# An antibody Fv against the lectin ELEL-1

The site on ELEL-1, an L-rhamnose-binding lectin from Acroporidae, posed a mixed chemical problem. Aromatic and aliphatic side chains on its strands lay beside loops rich in charged residues, so an antibody Fv had to cover a greasy patch while accommodating its polar rim. All structures and binding effects described here were predicted by computation, not measured.

Target sequence: MRVELYGCCDFLSIIVCEGQTKEIRCESASKIRVLWANYGRLHRKTCPHSSIKTIDCRASTSLNNVRNICQDKTACTLRSNSGSFGGDPCGGTYKYLLVGYKCEN

Starting Fv: VH: QVQLVQSGAEVKKPGASVKVSCETSGYTFTDDLISWVRQAPGHGLEWMGWIDPEDGDTNYAQKLQGRVTMTTDTSTSTAYMELRSLRSDDTAVYYCARGEKIMFILDYWGQGTLVTVSS VL: DIQMTQSPSSVSASVGDRVTITCRASQGIIFLLAWFQHKPGKAPKLLIYAAENLKSGVPSRFSGSGSGTDFTLTISSLQPEDFATYYCQQDHRGTFTFGQGTRLEIK

This is the structural model for those sequences.
């Protein structure tokens, strides 16, 4: 996962490999604004695994679900599993949750 | 600040090759892709391909397969694009751009390098 | 392969006008769509990423919307510095594709 560098990036991102749980936390009472999200797989090298049948795997509920959990919160916890995102969007492919966000006042 | 600084303009004859450099600064070079994009006079932007400096992986536009090679030198944080067997329709401004590796966003661009192919 | 078709190819408008440019993908569901502004002699400039998110430093008169195969860039009140060609760009399976461009000219 790329950490936001001063002057480098317009947004922060977090990757949650399948089966993991991670936290987003904004500092100083800043609030989370979710910019985009995908549960599935868009890239082969992210969360590497032997079981990858496709890199075109998208759960259409991803952005809405992440926004419901995280939007306007100072912190939230995200789980990467098919149950959290309305089922398995691509069987046989090891998946991950990708979220792009900002911390805003 | 993220910067991409490209080599200077080139004039080439048909059949020759050109190699354009793109020196990066202000971020960790191996964190992101370098994409190459060109624009011929009177035409739109055309993606040429990308290279991943982390492992040298490449993906080239199908139209350019066999004529393009992209490389990097991690010790100088520099990417290179070589186009061989030049034709007059390869006359273009060539850009490098940082491709955010996870979301594939072309957020920072070099200043462009004019390559002119003429007899 | 996914082709990106922009409309219109060119538009002539006055300062203060609302301008809308569309981009259509030939297939698929695109949500990683970007919009770029390109002026002669300058590098392309990212305006909008992931369909609707404004890049830092881009004026708020620019906005993006759309999902699936149809996407829109809107300039709510055209300014003189907005003369440029505008491109949509998608990323699909590591392959980038630009639309053919929309030239915005002042009347």

Numbering runs sequentially along each chain. Binder residues are labelled VH or VL, and all others belong to the target.

## CDR-L3 and the His43 loop

Trial 1 put tyrosine in place of VH Ile105, which rested on Phe11, and glutamate in place of VL Gly94, which had no lasting contact. Following these replacements, the Fv was predicted to bind more tightly, and it became the reference. The tyrosine found no steady partner, but the glutamate lay against His43, Arg44 and Ile55, forming a salt bridge to Arg44 and a hydrogen bond to its backbone. Filling that vacant spot probably helped, though the replacements were not tested separately.

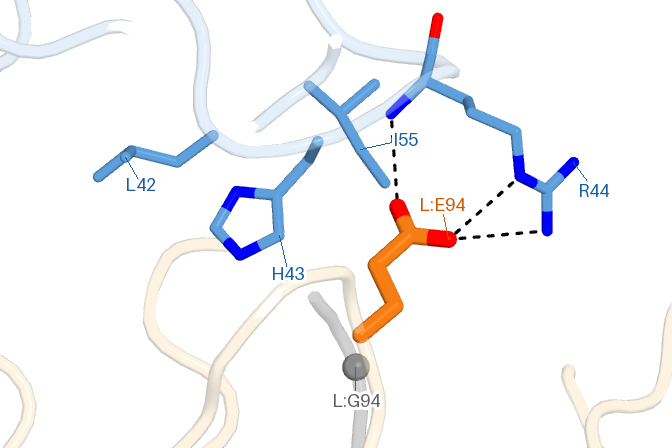
Glutamate (orange) in place of VL Gly94 (gray), with the target's His43, Arg44 and Ile55 (blue). Dashes in these pictures mark polar contacts in a single prediction; the discussion ignores those that don't recur across predictions.

Trial 2 tried isoleucine in place of VL Phe31, which touched Trp36, Asn38 and Leu42, and arginine in place of the new VL Glu94. Owing to this pair, the modelled complex weakened sharply, and the reference stood. The isoleucine kept only Trp36 and the arginine only Ile55. A positive charge beside Arg44, with the backbone hydrogen bond gone, was a plausible cause.

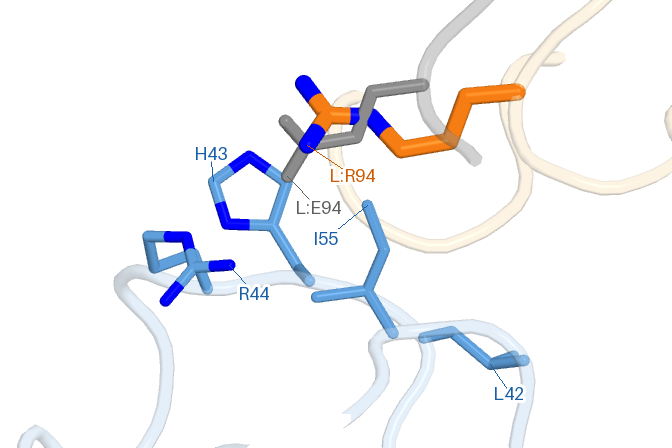
Arginine in place of VL Glu94, near His43, Arg44 and Ile55.

Trial 3 placed glycine at VH Asp31, which had no stable partner, and glutamate at VL Asp91, which grazed His43. The predictions suggested that this rendered the Fv a more potent binder, and it became the reference. The glycine only brushed Tyr6, while the glutamate packed against His43 and hydrogen-bonded to it. The extra methylene likely brought the carboxylate within reach.

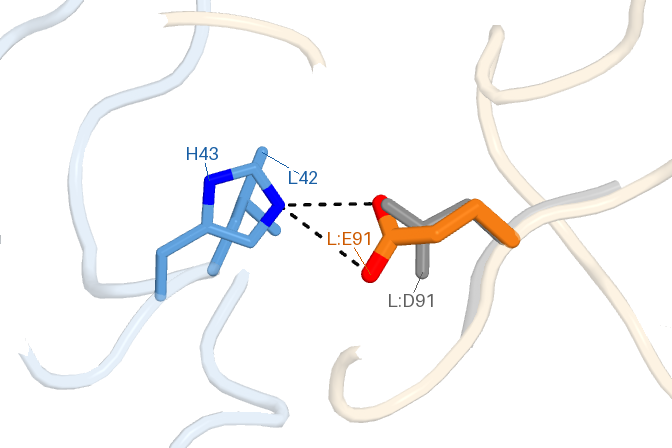
Glutamate in place of VL Asp91, beside Leu42 and His43.

## CDR-H3 and CDR-L1 around the aromatic patch

Trial 4 used leucine in place of VH Glu100, then against Tyr6, and tyrosine in place of VH Phe104, against His43. Carrying both, the Fv was predicted to bind like the reference, which was kept. The leucine settled on Phe11 and the new ring stayed on His43, apparently an even exchange.

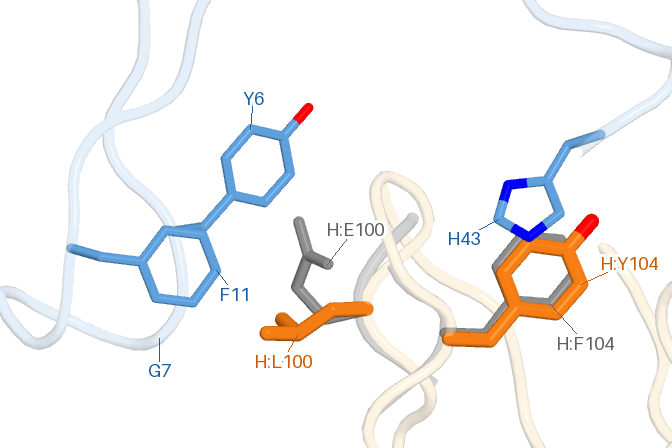
Leucine in place of VH Glu100 and tyrosine in place of VH Phe104, with Tyr6, Phe11 and His43.

Trial 5 again put leucine in place of VH Glu100, now with proline in place of VH Lys101, which skimmed Tyr6. Under these replacements, computed binding was essentially unaffected, and neither was retained. The leucine touched Tyr6 and Phe11, and the proline grazed Arg2 and His43. VH Met103 left Leu98, perhaps offsetting the added packing.

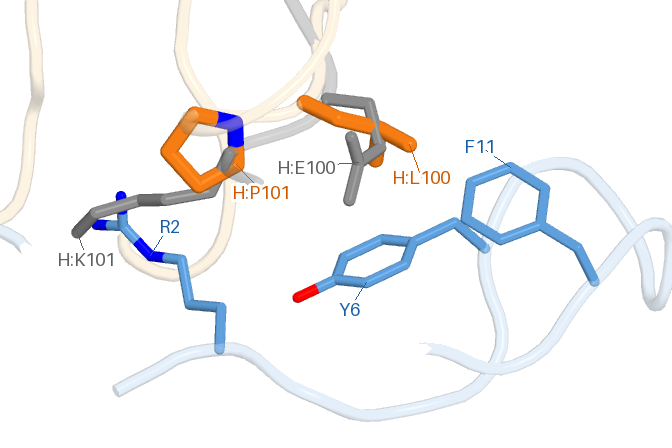
Proline in place of VH Lys101 and leucine in place of VH Glu100, with Arg2, Tyr6 and Phe11.

Trial 6 combined tyrosine in place of VH Phe104, on His43, with glycine in place of VL Ile30, which leaned on Arg58. The pair likely made the Fv a tighter binder, according to the prediction, and this became the reference. The tyrosine remained on His43, and the glycine hardly reached Arg58. Elsewhere, VH Ile102 gained Ser13, VH Met103 gained Leu42 and VL Glu52 paired with Arg67, although Arg44 lost its salt bridges to VH Asp57 and VL Glu94. Since the same tyrosine had brought no evident gain in trial 4, the glycine may have let the loops settle differently.

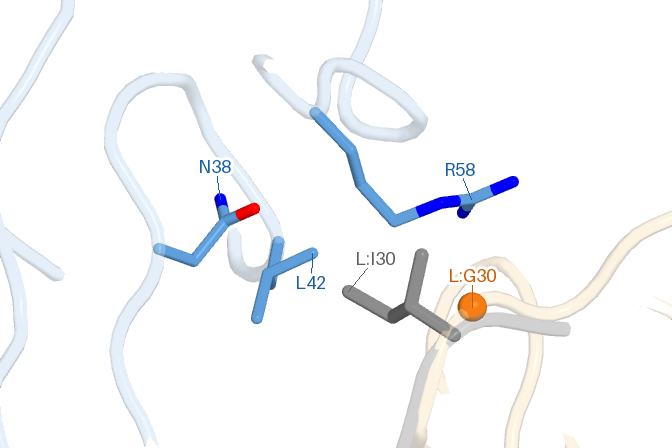
Glycine in place of VL Ile30, near Asn38, Leu42 and Arg58.

Trial 7 put serine in place of VH Ile102, which lay across Phe11, Ser13, Trp36 and Leu98, and isoleucine in place of VL Phe31, then on Trp36, Ala37 and Asn38. Following this, the Fv was expected to bind about as tightly as the reference, which stayed. The serine kept only Leu98 and the isoleucine only Trp36, so the contacts did not explain the tolerance. The result did cast suspicion on the arginine in trial 2.

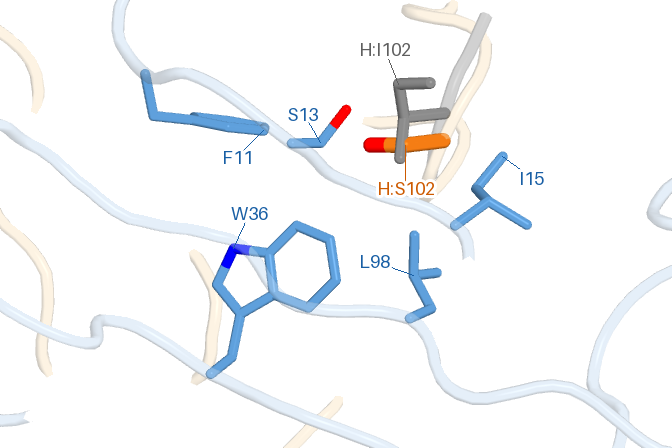
Serine in place of VH Ile102, facing Phe11, Ser13, Trp36 and Leu98.

Trial 8 repeated serine in place of VH Ile102, adding asparagine in place of VL Lys55, which rested on Asp10. With these, the modelled complex held much as before, and the reference was unchanged. The serine again touched only Leu98, and the asparagine scarcely met Asp10. Neither original side chain seemed essential.

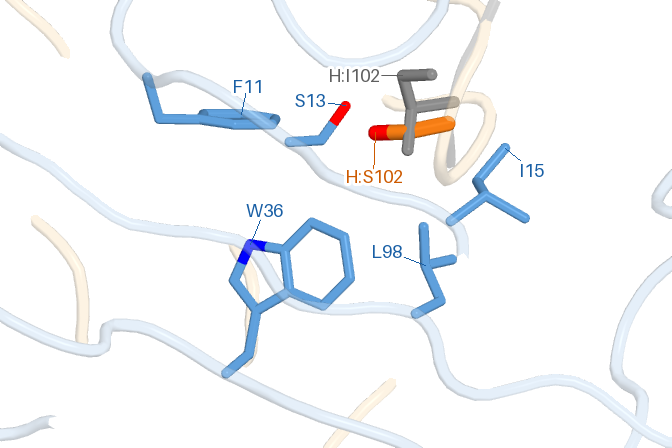
Serine in place of VH Ile102, with Phe11, Ile15, Trp36 and Leu98.

## The polar rim and the edge of the strands

Trial 9 introduced asparagine in place of VL Ser56, whose backbone bonded to Asp10, and glutamine in place of VL Glu94, which touched His43 and Ile55 and bonded to the Arg44 backbone. These appeared to leave the Fv equally potent in the prediction, and were not kept. Both preserved the old contacts, and the asparagine added packing on Asp10 and a hydrogen bond to Lys102. In this reference, reach and hydrogen bonding at VL 94 apparently mattered more than negative charge.

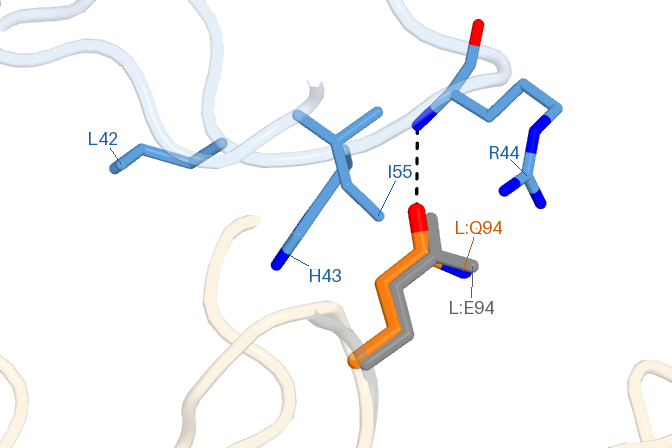
Glutamine in place of VL Glu94, beside His43, Arg44 and Ile55.

Trial 10 put threonine in place of VL Asn53, which touched Leu35 and bonded to its backbone, and glycine in place of VL Arg93, which lay on Ile55 and Asp56. Carrying these, the Fv was predicted to bind worse, so the reference remained. The threonine touched Leu35 and Trp36 without the hydrogen bond, the glycine merely brushed Ile55, and VL Glu52 parted from Arg67. Removing a long, positive side chain beside Asp56 may have been costly.

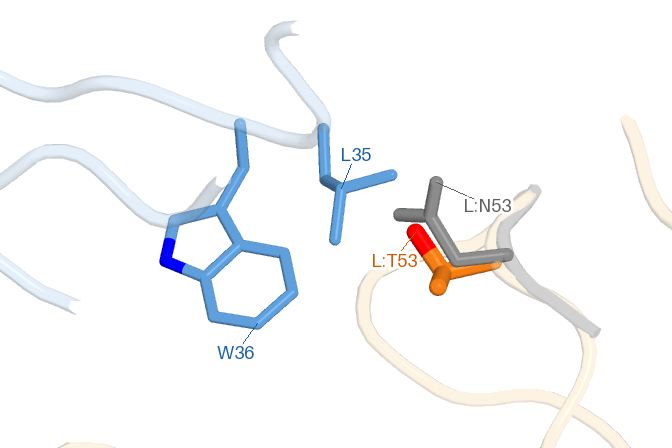
Threonine in place of VL Asn53, next to Leu35 and Trp36.

Trial 11 paired threonine in place of VL Asn53 with isoleucine in place of VH Tyr105, by then resting on Phe11. Under this pairing, predicted binding barely changed, and the reference was kept. The isoleucine met Cys8, and the threonine touched only Trp36. The hydrogen bond to Leu35 thus seemed dispensable, implicating the loss of VL Arg93 in trial 10.

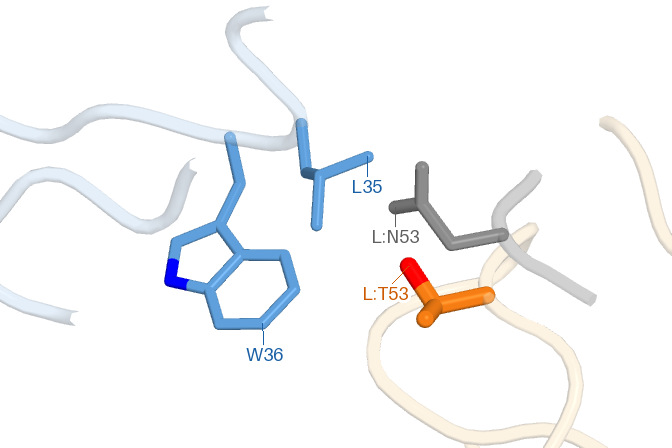
Threonine in place of VL Asn53, with Leu35 and Trp36.

Trial 12 tested aspartate in place of VH Arg98, which hydrogen-bonded to the Cys8 backbone, and phenylalanine in place of VL Leu32, which touched Leu42. These likely made the modelled Fv a looser binder, and were dropped. The aspartate lost contact with the target. The ring stayed on Leu42, but VL Phe31 left Asn38 and VL Glu91 stopped packing on His43. Either the missing hydrogen bond or crowding by the ring could have been responsible.

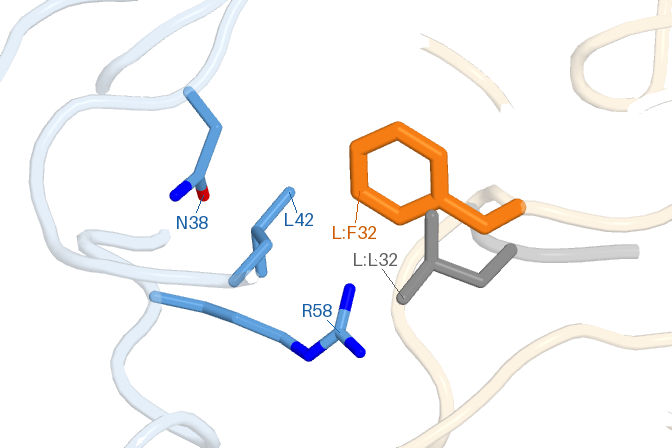
Phenylalanine in place of VL Leu32, near Asn38, Leu42 and Arg58.

## CDR-H3 and CDR-L3 between Phe11 and His43

Trial 13 put phenylalanine in place of VH Met103, which touched Trp36 and Leu42, and glutamine in place of VL Glu91, the hydrogen-bond partner of His43. Following these replacements, the Fv was predicted to bind far less tightly, and the reference stood. The ring spread over Phe11, Ser13, Trp36 and Leu98 but left Leu42, while the glutamine held no steady contact. Broader packing seemingly could not make up for releasing the His43 loop, or itself disturbed the fit.

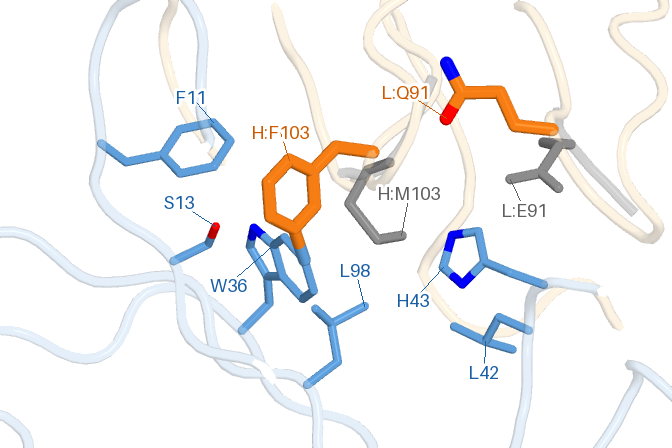
Phenylalanine in place of VH Met103 and glutamine in place of VL Glu91, with Phe11, Trp36, Leu42 and His43.

Trial 14 revisited those contacts with proline in place of VH Met103 and serine in place of VL Glu91. Owing to this pair, the computed complex weakened, and it was set aside. The proline only grazed His43 and Leu98, and the serine had no lasting partner. Both this trial and the preceding one lost the same His43 hydrogen bond and Leu42 packing, so the two positions' contributions could not be separated.

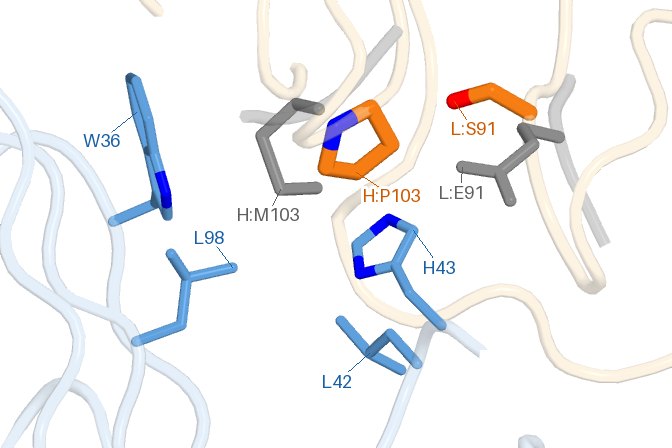
Proline in place of VH Met103 and serine in place of VL Glu91, with Trp36, Leu42, His43 and Leu98.

Trial 15 used threonine in place of VH Glu100 and isoleucine in place of VH Tyr105, where both old residues touched Phe11. The predictions suggested a binder about as potent as the reference, which was retained. The isoleucine stayed on Phe11, while the threonine brushed Tyr6 and Cys8. This renewed tolerance of isoleucine pointed to VL Glu94 as the likelier contributor in trial 1.

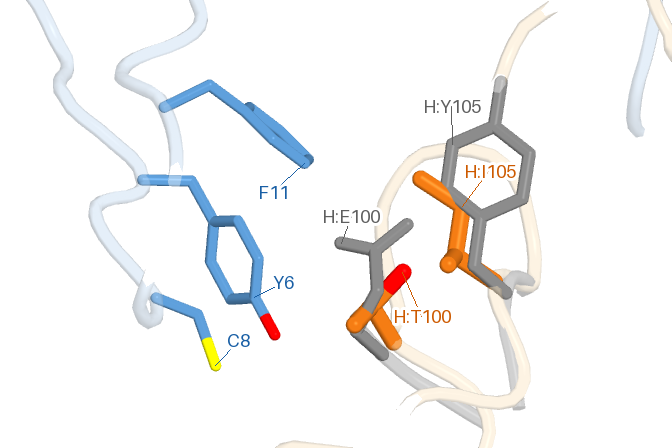
Isoleucine in place of VH Tyr105 and threonine in place of VH Glu100, with Tyr6, Cys8 and Phe11.

Trial 16 put phenylalanine in place of VH Tyr104, on His43, and threonine in place of VL Glu94, which spanned His43, the Arg44 backbone and Ile55. Carrying both, the Fv was predicted to bind worse, and neither was adopted. Both residues touched only His43. Threonine was probably too short to reach as glutamate and glutamine had, though the missing tyrosine hydroxyl may also have mattered.

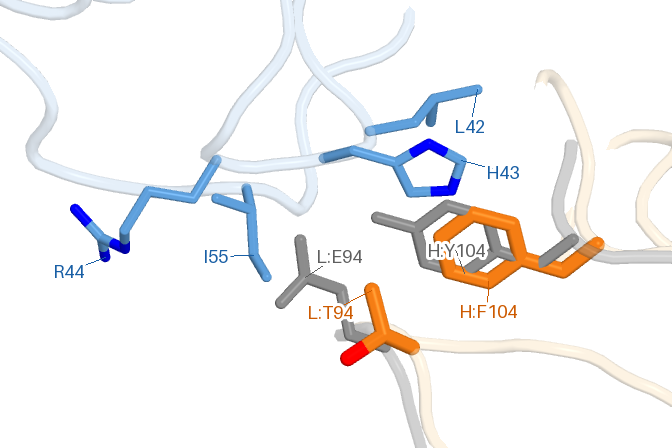
Threonine in place of VL Glu94 and phenylalanine in place of VH Tyr104, with His43, Arg44 and Ile55.

## What the site asked of a binder

The best design came from trial 6. It carried VH Gly31, Tyr104 and Tyr105 with VL Gly30, Glu91 and Glu94, and was predicted to bind far better than the starting Fv, with a confidently modelled interface.

Final Fv: VH: QVQLVQSGAEVKKPGASVKVSCETSGYTFTGDLISWVRQAPGHGLEWMGWIDPEDGDTNYAQKLQGRVTMTTDTSTSTAYMELRSLRSDDTAVYYCARGEKIMYYLDYWGQGTLVTVSS VL: DIQMTQSPSSVSASVGDRVTITCRASQGIGFLLAWFQHKPGKAPKLLIYAAENLKSGVPSRFSGSGSGTDFTLTISSLQPEDFATYYCQQEHRETFTFGQGTRLEIK

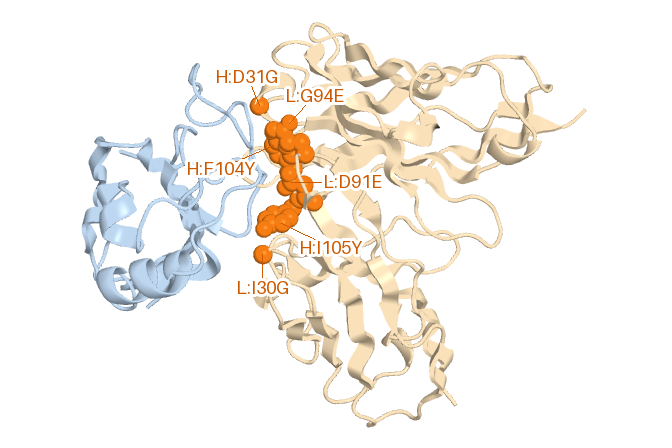
The final complex, with the target pale blue, the Fv pale orange and side chains that differ from the start as orange spheres.

The predictions favored a close hold on the His43 loop: glutamate at VL 91, a long hydrogen-bonding glutamate or glutamine at VL 94, and flexible methionine at VH 103 bridging Trp36 and Leu42. They also favored glycine at VL 30 and keeping VL Arg93 beside Ile55 and Asp56, VL Leu32 on Leu42 and VH Arg98 at the Cys8 backbone. VH Asp52, Asp55 and Asp57 paired with Lys45 in the final model but were never varied.

Replacements at VH 100, 102 and 105, around Phe11, made little predicted difference. The changes to avoid were arginine or a short side chain at VL 94, glycine at VL 93, and replacing VH Met103 with VL Glu91 or VH Arg98 with VL Leu32. Because every replacement came in a pair, these preferences for single positions remained inferences.